Target, a gammaproteobacterial DNA-binding transcriptional regulator: MDIFISKKMRNFILLAQTNNIARAAEKIHMTASPFGKSIAALEEQIGYTLFTRKDNNISLNKAGQELYQKLFPVYQRLSAIDNEIHNSGRRSREIG

Starting antibody Fv: VH: EVQLVQSGAEVKKPGESLKISCKGSGYKFTRYVIGWVRQMPGKGLEWMGYIRPIFDVIRYSEKFKVQVTISADKSISTAYLQWSSLKASDTAMYYCARDGDNRIDGRGMDVWGQGTLVTVSS VL: DIVMTQTPLSLSVTPGQPASISCRSSQSVLDSDGVNYLHWYLQKPGQSPQLLIYEASNRASGVPDRFSGSGSGTDFTLKISRVEAEDVGVYYCMQDEEYPYTFGQGTKVEIK

Here is the predicted structure of the unmutated complex.
């Protein structure tokens, strides 16, 4: 469980990177339906769609690209800090 | 009532700076893009660029990218168009419009401001 | 840049007669989501532009049903079934499929 990253932020980033709801959901042990609902809830909350759908492909639209460009660097820093905390705690406990 | 109210007409000299405003009311300001459109005297409409206030992301038409600055203050529901150094060729009517770009229920530029006439002459 | 070309650039119409304006884009404005990102605006004399038709064929709120839009991809048409005095002004098509967003040159509609 991420310490500093919201579920909506994580799910948005995963979908932007995988371009596939089922594959994105699988990475965090979710089924496609609740994952897709999380994305829809984010879109409703901000008032914009973030993805374009065609056939089996899904990709960022204009608003989605704007959000990704702003969020991704922040996501990377928060993810790195979270990993440091997890690894420091696990590594310390495993040695001691 | 949904409205966009622009600041009043301006008469300026070349080289002067200018910031014109576009205040939205009657809707949630961050749920729409604000676009800027220029109309030179006797000419058609030209899209200058827009701001998506919720993300604070700005896009410019390449023609205007170095000529103007687009910004917004979400706390007062206001978008701005700004020149650091006006030229006579900047004489035009400037409109703001709210734009449903990538809204869930988007419908194009459905509400326009009344326009701000900018006259730049010696 | 997508170039939007309107024809005619000027149109004089007898009241009560139909009018038709063509808009052609230099590349398709039909998006992968199946929507044509093509809109029509009217600028009446001395007024701000107003939205008439969005996404090729949908009338904006308050627009009379004598206005209709049609077309897909690169070829679009705005029709006025019976022109009235209040319909005078300049009509613009506009695409927002691809940056930069672009307008047609405008079609001036007058009553003769």
């Amino acid at each position: 469980m991420d310490i500093f990253i919201s579920k909506k932020m994580r799910n948005f980033i995963l979908l932007a990177q995988t371009n596939n709801i089922a594959r994105a959901a699988e990475k965090i042990h979710m089924t496609a339906s609740p994952f897709g609902k999380s994305i829809a809830a984010l879109e409703e909350q901000i008032g914009y769609t973030l993805f374009t759908r065609k056939d089996n492909n899904i990709s960022l639209n204009k608003a989605g690209q704007e959000l990704y460009q702003k969020l991704f660097p922040v996501y990377q820093r928060l993810s790195a800090i979270d990993n440091e905390i997890h690894n420091s705690g696990r590594r310390s406990r495993e040695i001691g | 009532e949904v409205q966009l109210v622009q600041s009043g007409a301006e008469v300026k000299k070349p080289g002067e700076s200018l910031k014109i405003s576009c205040k939205g009311s009657g809707y949630k300001f961050t749920r729409y893009v604000i676009g800027w459109v220029r109309q030179m005297p006797g000419k058609g409409l030209e899209w200058m660029g827009y701001i998506r206030p919720i993300f604070d992301v700005i896009r410019y038409s390449e023609k205007f990218k170095v000529q103007v600055t687009i910004s917004a203050d979400k706390s007062i529901s206001t978008a701005y168009l700004q020149w650091s150094s006006l030229k006579a060729s900047d004489t035009a009517m400037y409109y703001c419009a709210r734009d449903g770009d990538n809204r869930i229920d988007g419908r194009g530029m459905d509400v326009w401001g009344q326009g701000t006439l900018v006259t730049v002459s010696s | 840049d997508i170039v939007m070309t309107q024809t005619p650039l000027s149109l004089s119409v007898t009241p009560g007669q139909p009018a038709s304006i063509s808009c052609r884009s230099s590349q398709s404005v039909l998006d992968s989501d199946g929507v044509n990102y093509l809109h029509w605006y009217l600028q009446k004399p001395g007024q701000s532009p107003q939205l008439l038709i969005y996404e090729a064929s949908n009338r904006a709120s308050g627009v009379p049903d004598r206005f209709s839009g049609s077309g897909s991809g690169t070829d679009f048409t705005l029709k006025i079934s019976r022109v009235e005095a209040e319909d005078v002004g300049v009509y613009y098509c506009m695409q927002d499929e691809e940056y930069p967003y672009t307008f047609g040159q405008g079609t001036k509609v007058e009553i003769k």

The site comprised two helical stretches of the target, one bearing Glu44 to Ile46 and the other Lys62 to Lys70, with a loop (Gly47 to Leu50) and a strand (Thr52 to Lys54) in between. Initially, CDR-H1 and CDR-H3 bonded to the loop, CDR-H2 spanned both helices, and VL reached Lys54 and Lys62. Antibody residues are marked VH or VL, and numbering is sequential along each chain. All structures and outcomes were computed by prediction, not measured. Each variant was built on the best design so far, called the template.

The first variant combined VH D101F, R103L and I104P, and its predicted effect was strongly negative. VH Arg103 had rested against target Tyr48 and VH Ile104 against Glu43 and Thr49, while VH Asp101 made little contact. The variant could not be placed reliably on the target. Proline may have distorted CDR-H3, but no swap could be singled out.

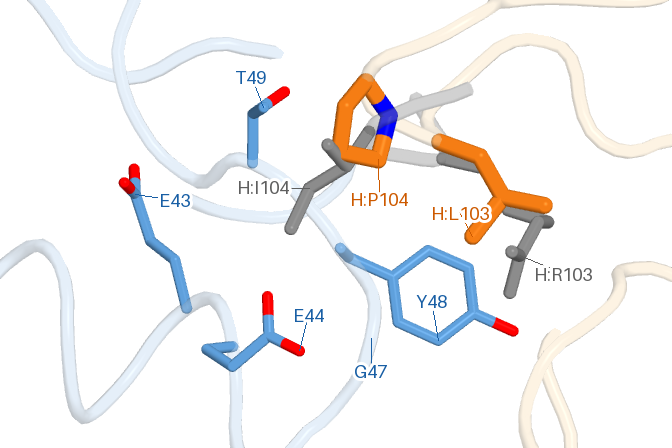
VH I104P and R103L near target Glu43, Tyr48 and Thr49, overlaid on the template's pose, with old side chains gray, new ones orange and target residues blue. The close-ups each come from a single predicted structure, whose polar contacts are dashed; the description keeps to bonds found in a majority of the models.

VH R31M, V57Y and D101I together had a negative predicted effect. VH Met31 contacted target Gly47 and Tyr48 but lacked the arginine's hydrogen bonds to the Glu44 and Gln45 backbone. VH Tyr57 reached target Gln69 instead of Lys70, and VH Ile101 met Lys62. VH Ile54 and Phe55 both lost touch with target Ile46, suggesting that the new contacts came at the cost of unseating CDR-H2.

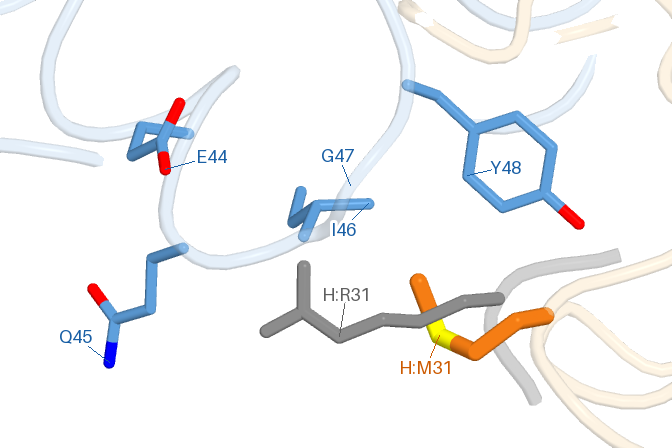
VH R31M beside target residues Glu44 to Tyr48.

For VH F55Y with R103Y, the predicted effect was strongly negative. VH Phe55 had nestled among target Ile46, Ala63, Leu67 and Lys70, and VH Arg103 against Tyr48. No dependable pose remained. A hydroxyl could be costly to bury in that largely nonpolar patch, although the second swap may also have contributed.

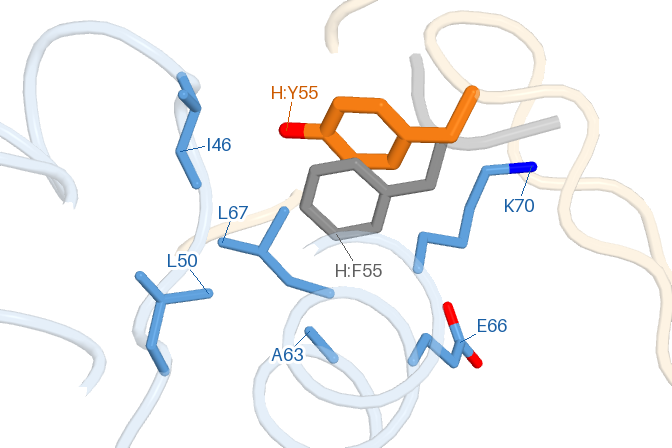
VH F55Y, overlaid on the template's pose, among target Ile46, Ala63, Leu67 and Lys70.

The single swap VL V35I was essentially neutral. Neither side chain made lasting contact with the target, and the starting design remained the template.

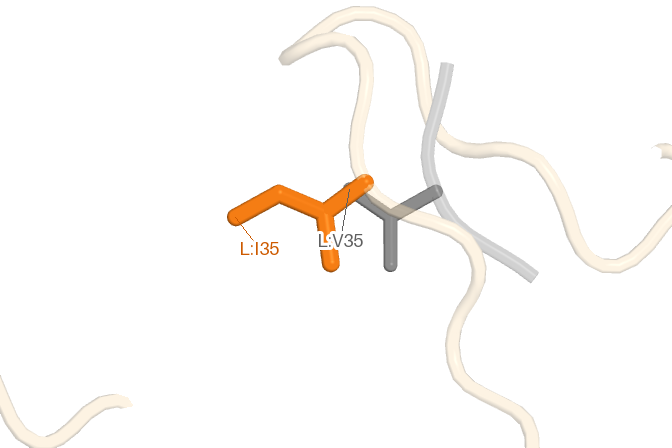
VL V35I, with no target residue near enough to be drawn.

Pairing VH I104K with VL D31I had a positive predicted effect, and both were carried forward. VH Lys104 kept the contact with target Thr49 but not Glu43, so there was no sign of a new charge pair. VL residue 31 only grazed target Thr52 before and after. Elsewhere, VL Asp33 met target Thr52 and VL Tyr101 met Lys62, while VH contacts with Gln45 and Ala63 were lost. These mixed changes did not clearly explain the gain.

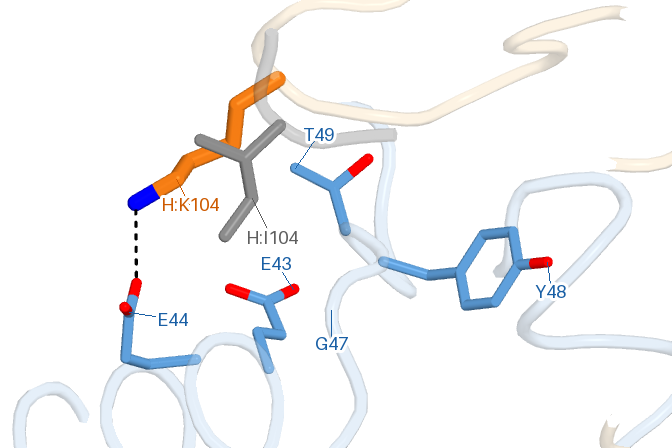
VH I104K near target Glu43 and Thr49.

VL D33N left the prediction about unchanged and was not kept. The amide preserved the contact with target Thr52 and added one with Lys54, suggesting that the aspartate's charge mattered little.

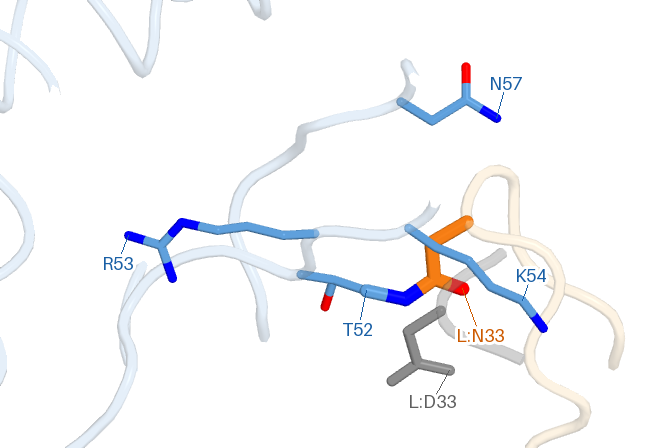
VL D33N beside target Thr52, Arg53 and Lys54.

With VL Y99I, the predicted effect was positive, and the variant became the template. The tyrosine had lain against target Lys62, which the isoleucine only brushed. Meanwhile, VH Arg31 gained a backbone hydrogen bond to target Tyr48, and VH Asn102 regained its packing against Ala63. Removing the bulky ring may have let neighboring loops settle more favorably.

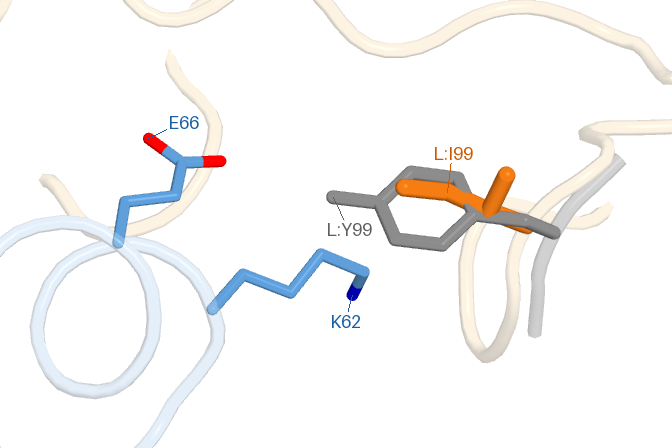
VL Y99I near target Lys62 and Glu66.

VH F55I and VL Y101F produced a large negative predicted effect. VL Phe101 still lay against target Lys62. VH Ile55, however, lost target Ile46 and Ala63, keeping Leu67 and picking up Glu66. The backbone hydrogen bonds from VH Thr30 and Tyr32 to target Tyr48 also disappeared. A shorter, branched side chain probably could not span both helices, though the swaps were not separated.

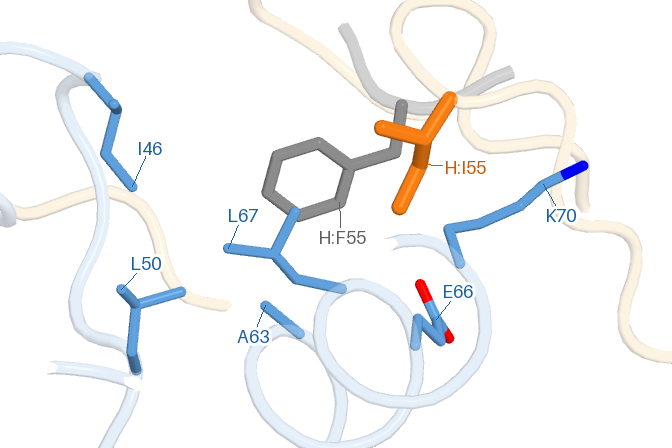
VH F55I among target Ile46, Ala63, Glu66 and Leu67.

The combination of VH Y32S and N102G was about neutral and was not adopted. VH Ser32 kept the hydrogen bond to target Tyr48, as expected for a bond made through the backbone. VH Gly102 gave up the asparagine's network with target Thr49, Asn61 and Ala63. The contacts did not explain why this loss was tolerated.

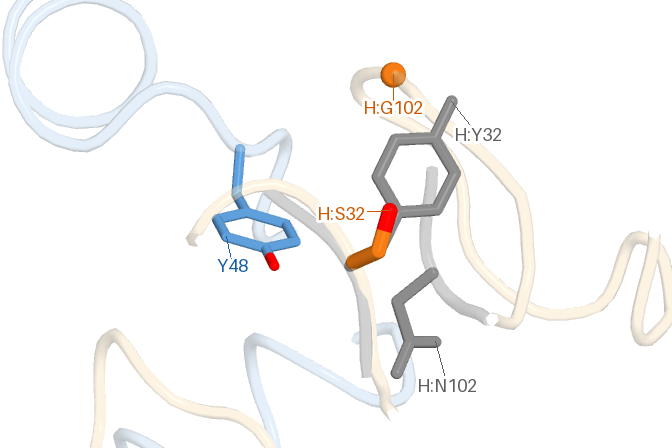
VH N102G and Y32S near target Tyr48, with the template overlaid on the variant's pose.

When VH R52K accompanied VL D96R, the predicted effect was strongly negative. VH Arg52 had lain against target Tyr48 and Ala63 and formed a salt bridge with Glu66, while the VL Asp96 backbone bonded to Lys62. The variant's placement was uncertain. Lysine keeps the charge but lacks arginine's flat, multiply bonding head, and a new arginine near target Lys62 might be repelled.

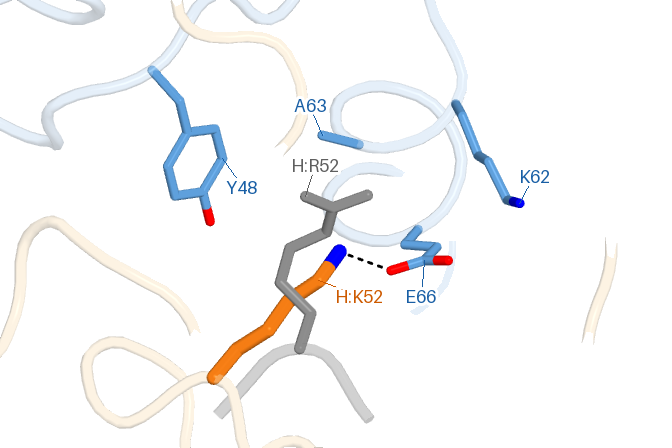
VH R52K near target Tyr48, Ala63 and Glu66.

VH R52K was next paired with VH R31G, and the predicted effect was again strongly negative. VH Arg31 had contacted target Gly47 and Tyr48, and no trustworthy pose emerged after the swaps. The shared R52K was the likeliest cause of both results, although it was never tested alone.

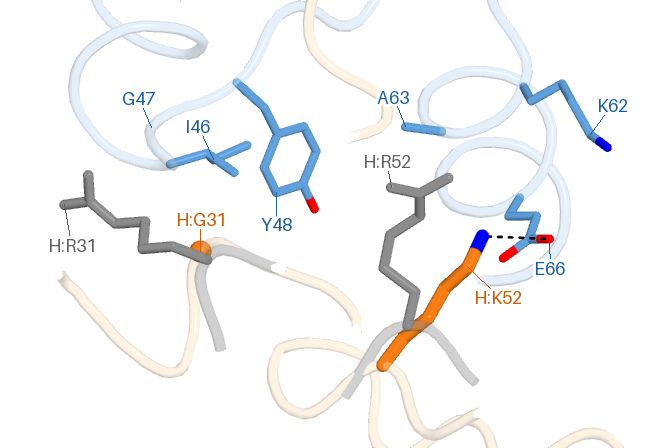
VH R52K and R31G with target Gly47, Tyr48 and Glu66.

VL S32G had no appreciable predicted effect, and the template stood. The serine's hydrogen bond to the target Arg53 backbone and its packing against Lys54 were lost, as were VH Asn102's contacts with Ala63. New hydrogen bonds from VL Asp33 to target Thr52 and Arg53 may have compensated.

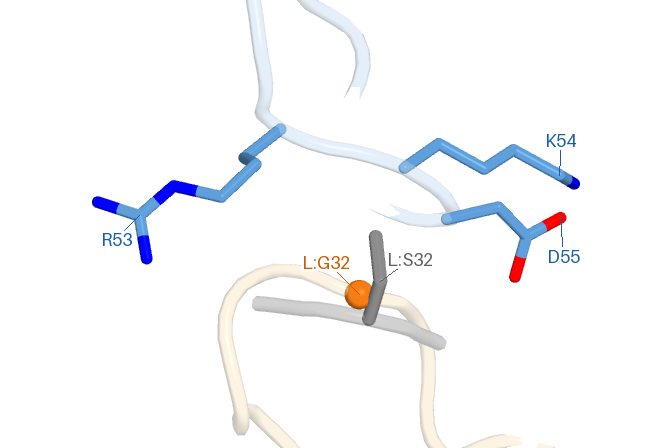
VL S32G beside target Arg53, Lys54 and Asp55.

For VH F55L plus D101Y, the predicted effect was negative and large. VH Phe55 had covered target Ile46, Ala63 and Leu67, whereas VH Asp101 only skimmed Tyr48 and Lys62. Without a reliable pose, loss of the phenyl ring could not be distinguished from crowding by the new tyrosine.

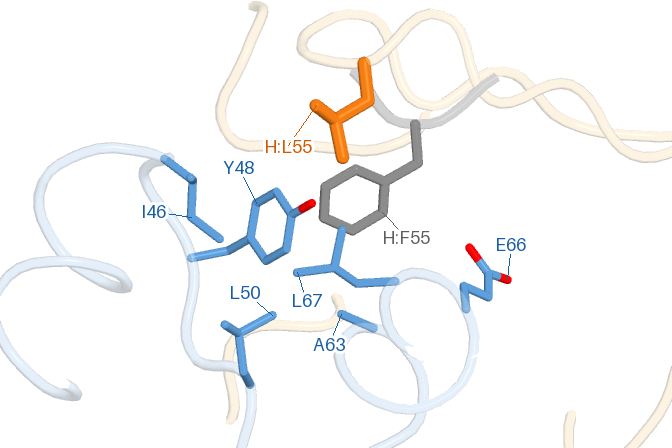
VH F55L among target Ile46, Ala63 and Leu67.

A variant carrying VH V33T, VH G106R and VL S32G showed a positive predicted effect and became the template. VH Thr33, like the valine, scarcely reached target Tyr48, and VH residue 106 made no stable target contact in either form. VL Gly32 again loosened the contacts with target Arg53 and Lys54. Since S32G alone had been neutral, the gain probably involved one or both VH swaps, but their contacts did not reveal how.

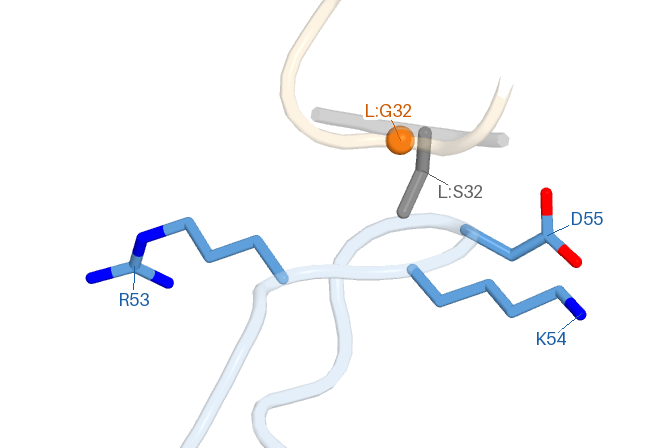
VL S32G and the neighboring target residues Arg53 to Asp55.

On its own, VH F55V had a strongly negative predicted effect. The phenylalanine had bridged target Ile46, Ala63 and Leu67, and with valine the antibody could no longer be positioned with confidence. This variant isolated the position: a small hydrophobic side chain was not enough, presumably because the patch needed the ring's reach and shape.

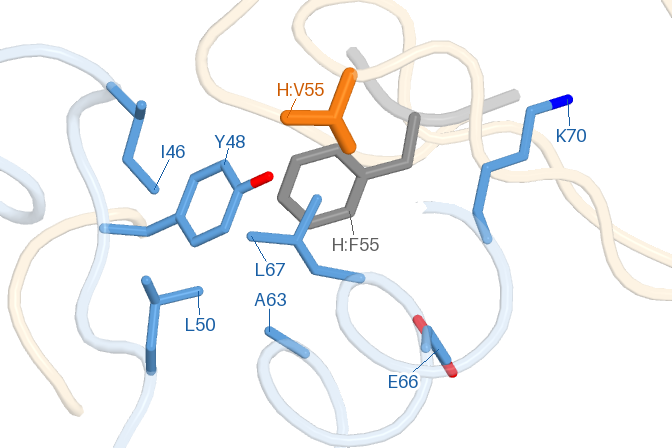
VH F55V facing target Ile46, Ala63, Leu67 and Lys70.

VH R31L with D101G gave a negative predicted effect. VH Leu31 exchanged the arginine's contact with target Gly47 for a backbone hydrogen bond to Tyr48. In this template VH Asp101 formed a salt bridge with target Lys62, which glycine could not supply. That loss was a plausible cause, though either swap could have contributed.

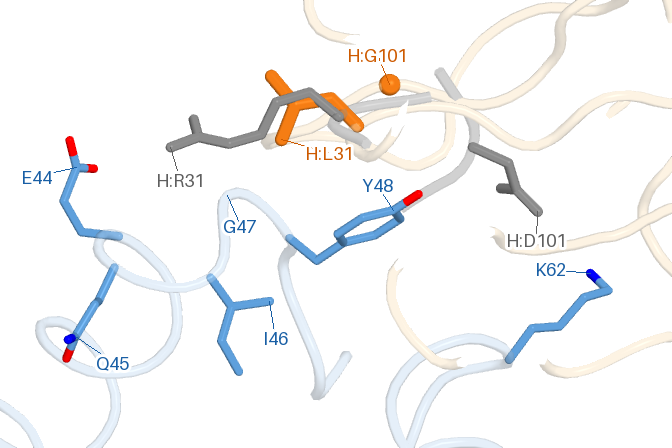
VH R31L and D101G with target Gly47, Tyr48 and Lys62.

The best design carried VH V33T, I104K and G106R with VL D31I, S32G and Y99I. Relative to the start, their combined predicted effect was strongly positive, and the interface was modelled with confidence.

Final design: VH: EVQLVQSGAEVKKPGESLKISCKGSGYKFTRYTIGWVRQMPGKGLEWMGYIRPIFDVIRYSEKFKVQVTISADKSISTAYLQWSSLKASDTAMYYCARDGDNRKDRRGMDVWGQGTLVTVSS VL: DIVMTQTPLSLSVTPGQPASISCRSSQSVLIGDGVNYLHWYLQKPGQSPQLLIYEASNRASGVPDRFSGSGSGTDFTLKISRVEAEDVGVYYCMQDEEIPYTFGQGTKVEIK

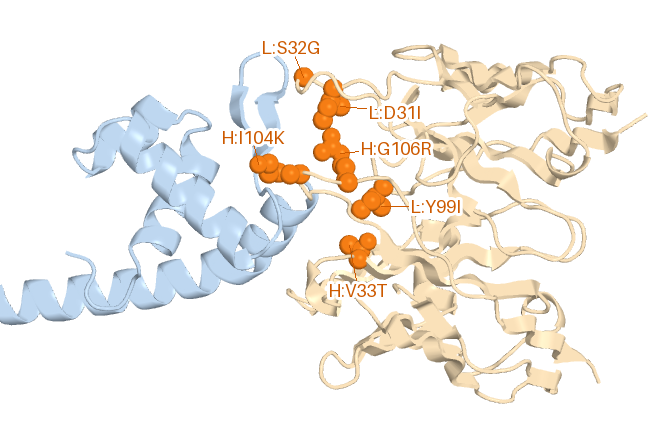
The final complex, with the target pale blue, the antibody pale orange and side chains that differ from the start as orange spheres.

Overall, the predictions favored an interface centered on CDR-H2. VH Phe55 covered the nonpolar patch of target Ile46, Ala63 and Leu67, with VH Ile54 alongside. VH Arg52 lay against target Tyr48 and paired with Glu66, which VH Tyr50 and Arg59 also engaged. The CDR-H1 backbone held target Tyr48, while Lys62 was surrounded by the acidic VH Asp101, the backbone of VL Asp96 and Glu97, and the side chains of VL Ile99 and Tyr101. Isoleucine was preferred to tyrosine at VL 99, and CDR-L1 and VH positions 32 and 102 tolerated the swaps tried.

The clearest change to avoid was shrinking VH Phe55, and every variant that replaced it fared far worse. On the less direct evidence of combined swaps, the predictions also favored arginine over lysine at VH 52 and disfavored replacing VH Arg31, Asp101 or Arg103 with uncharged residues.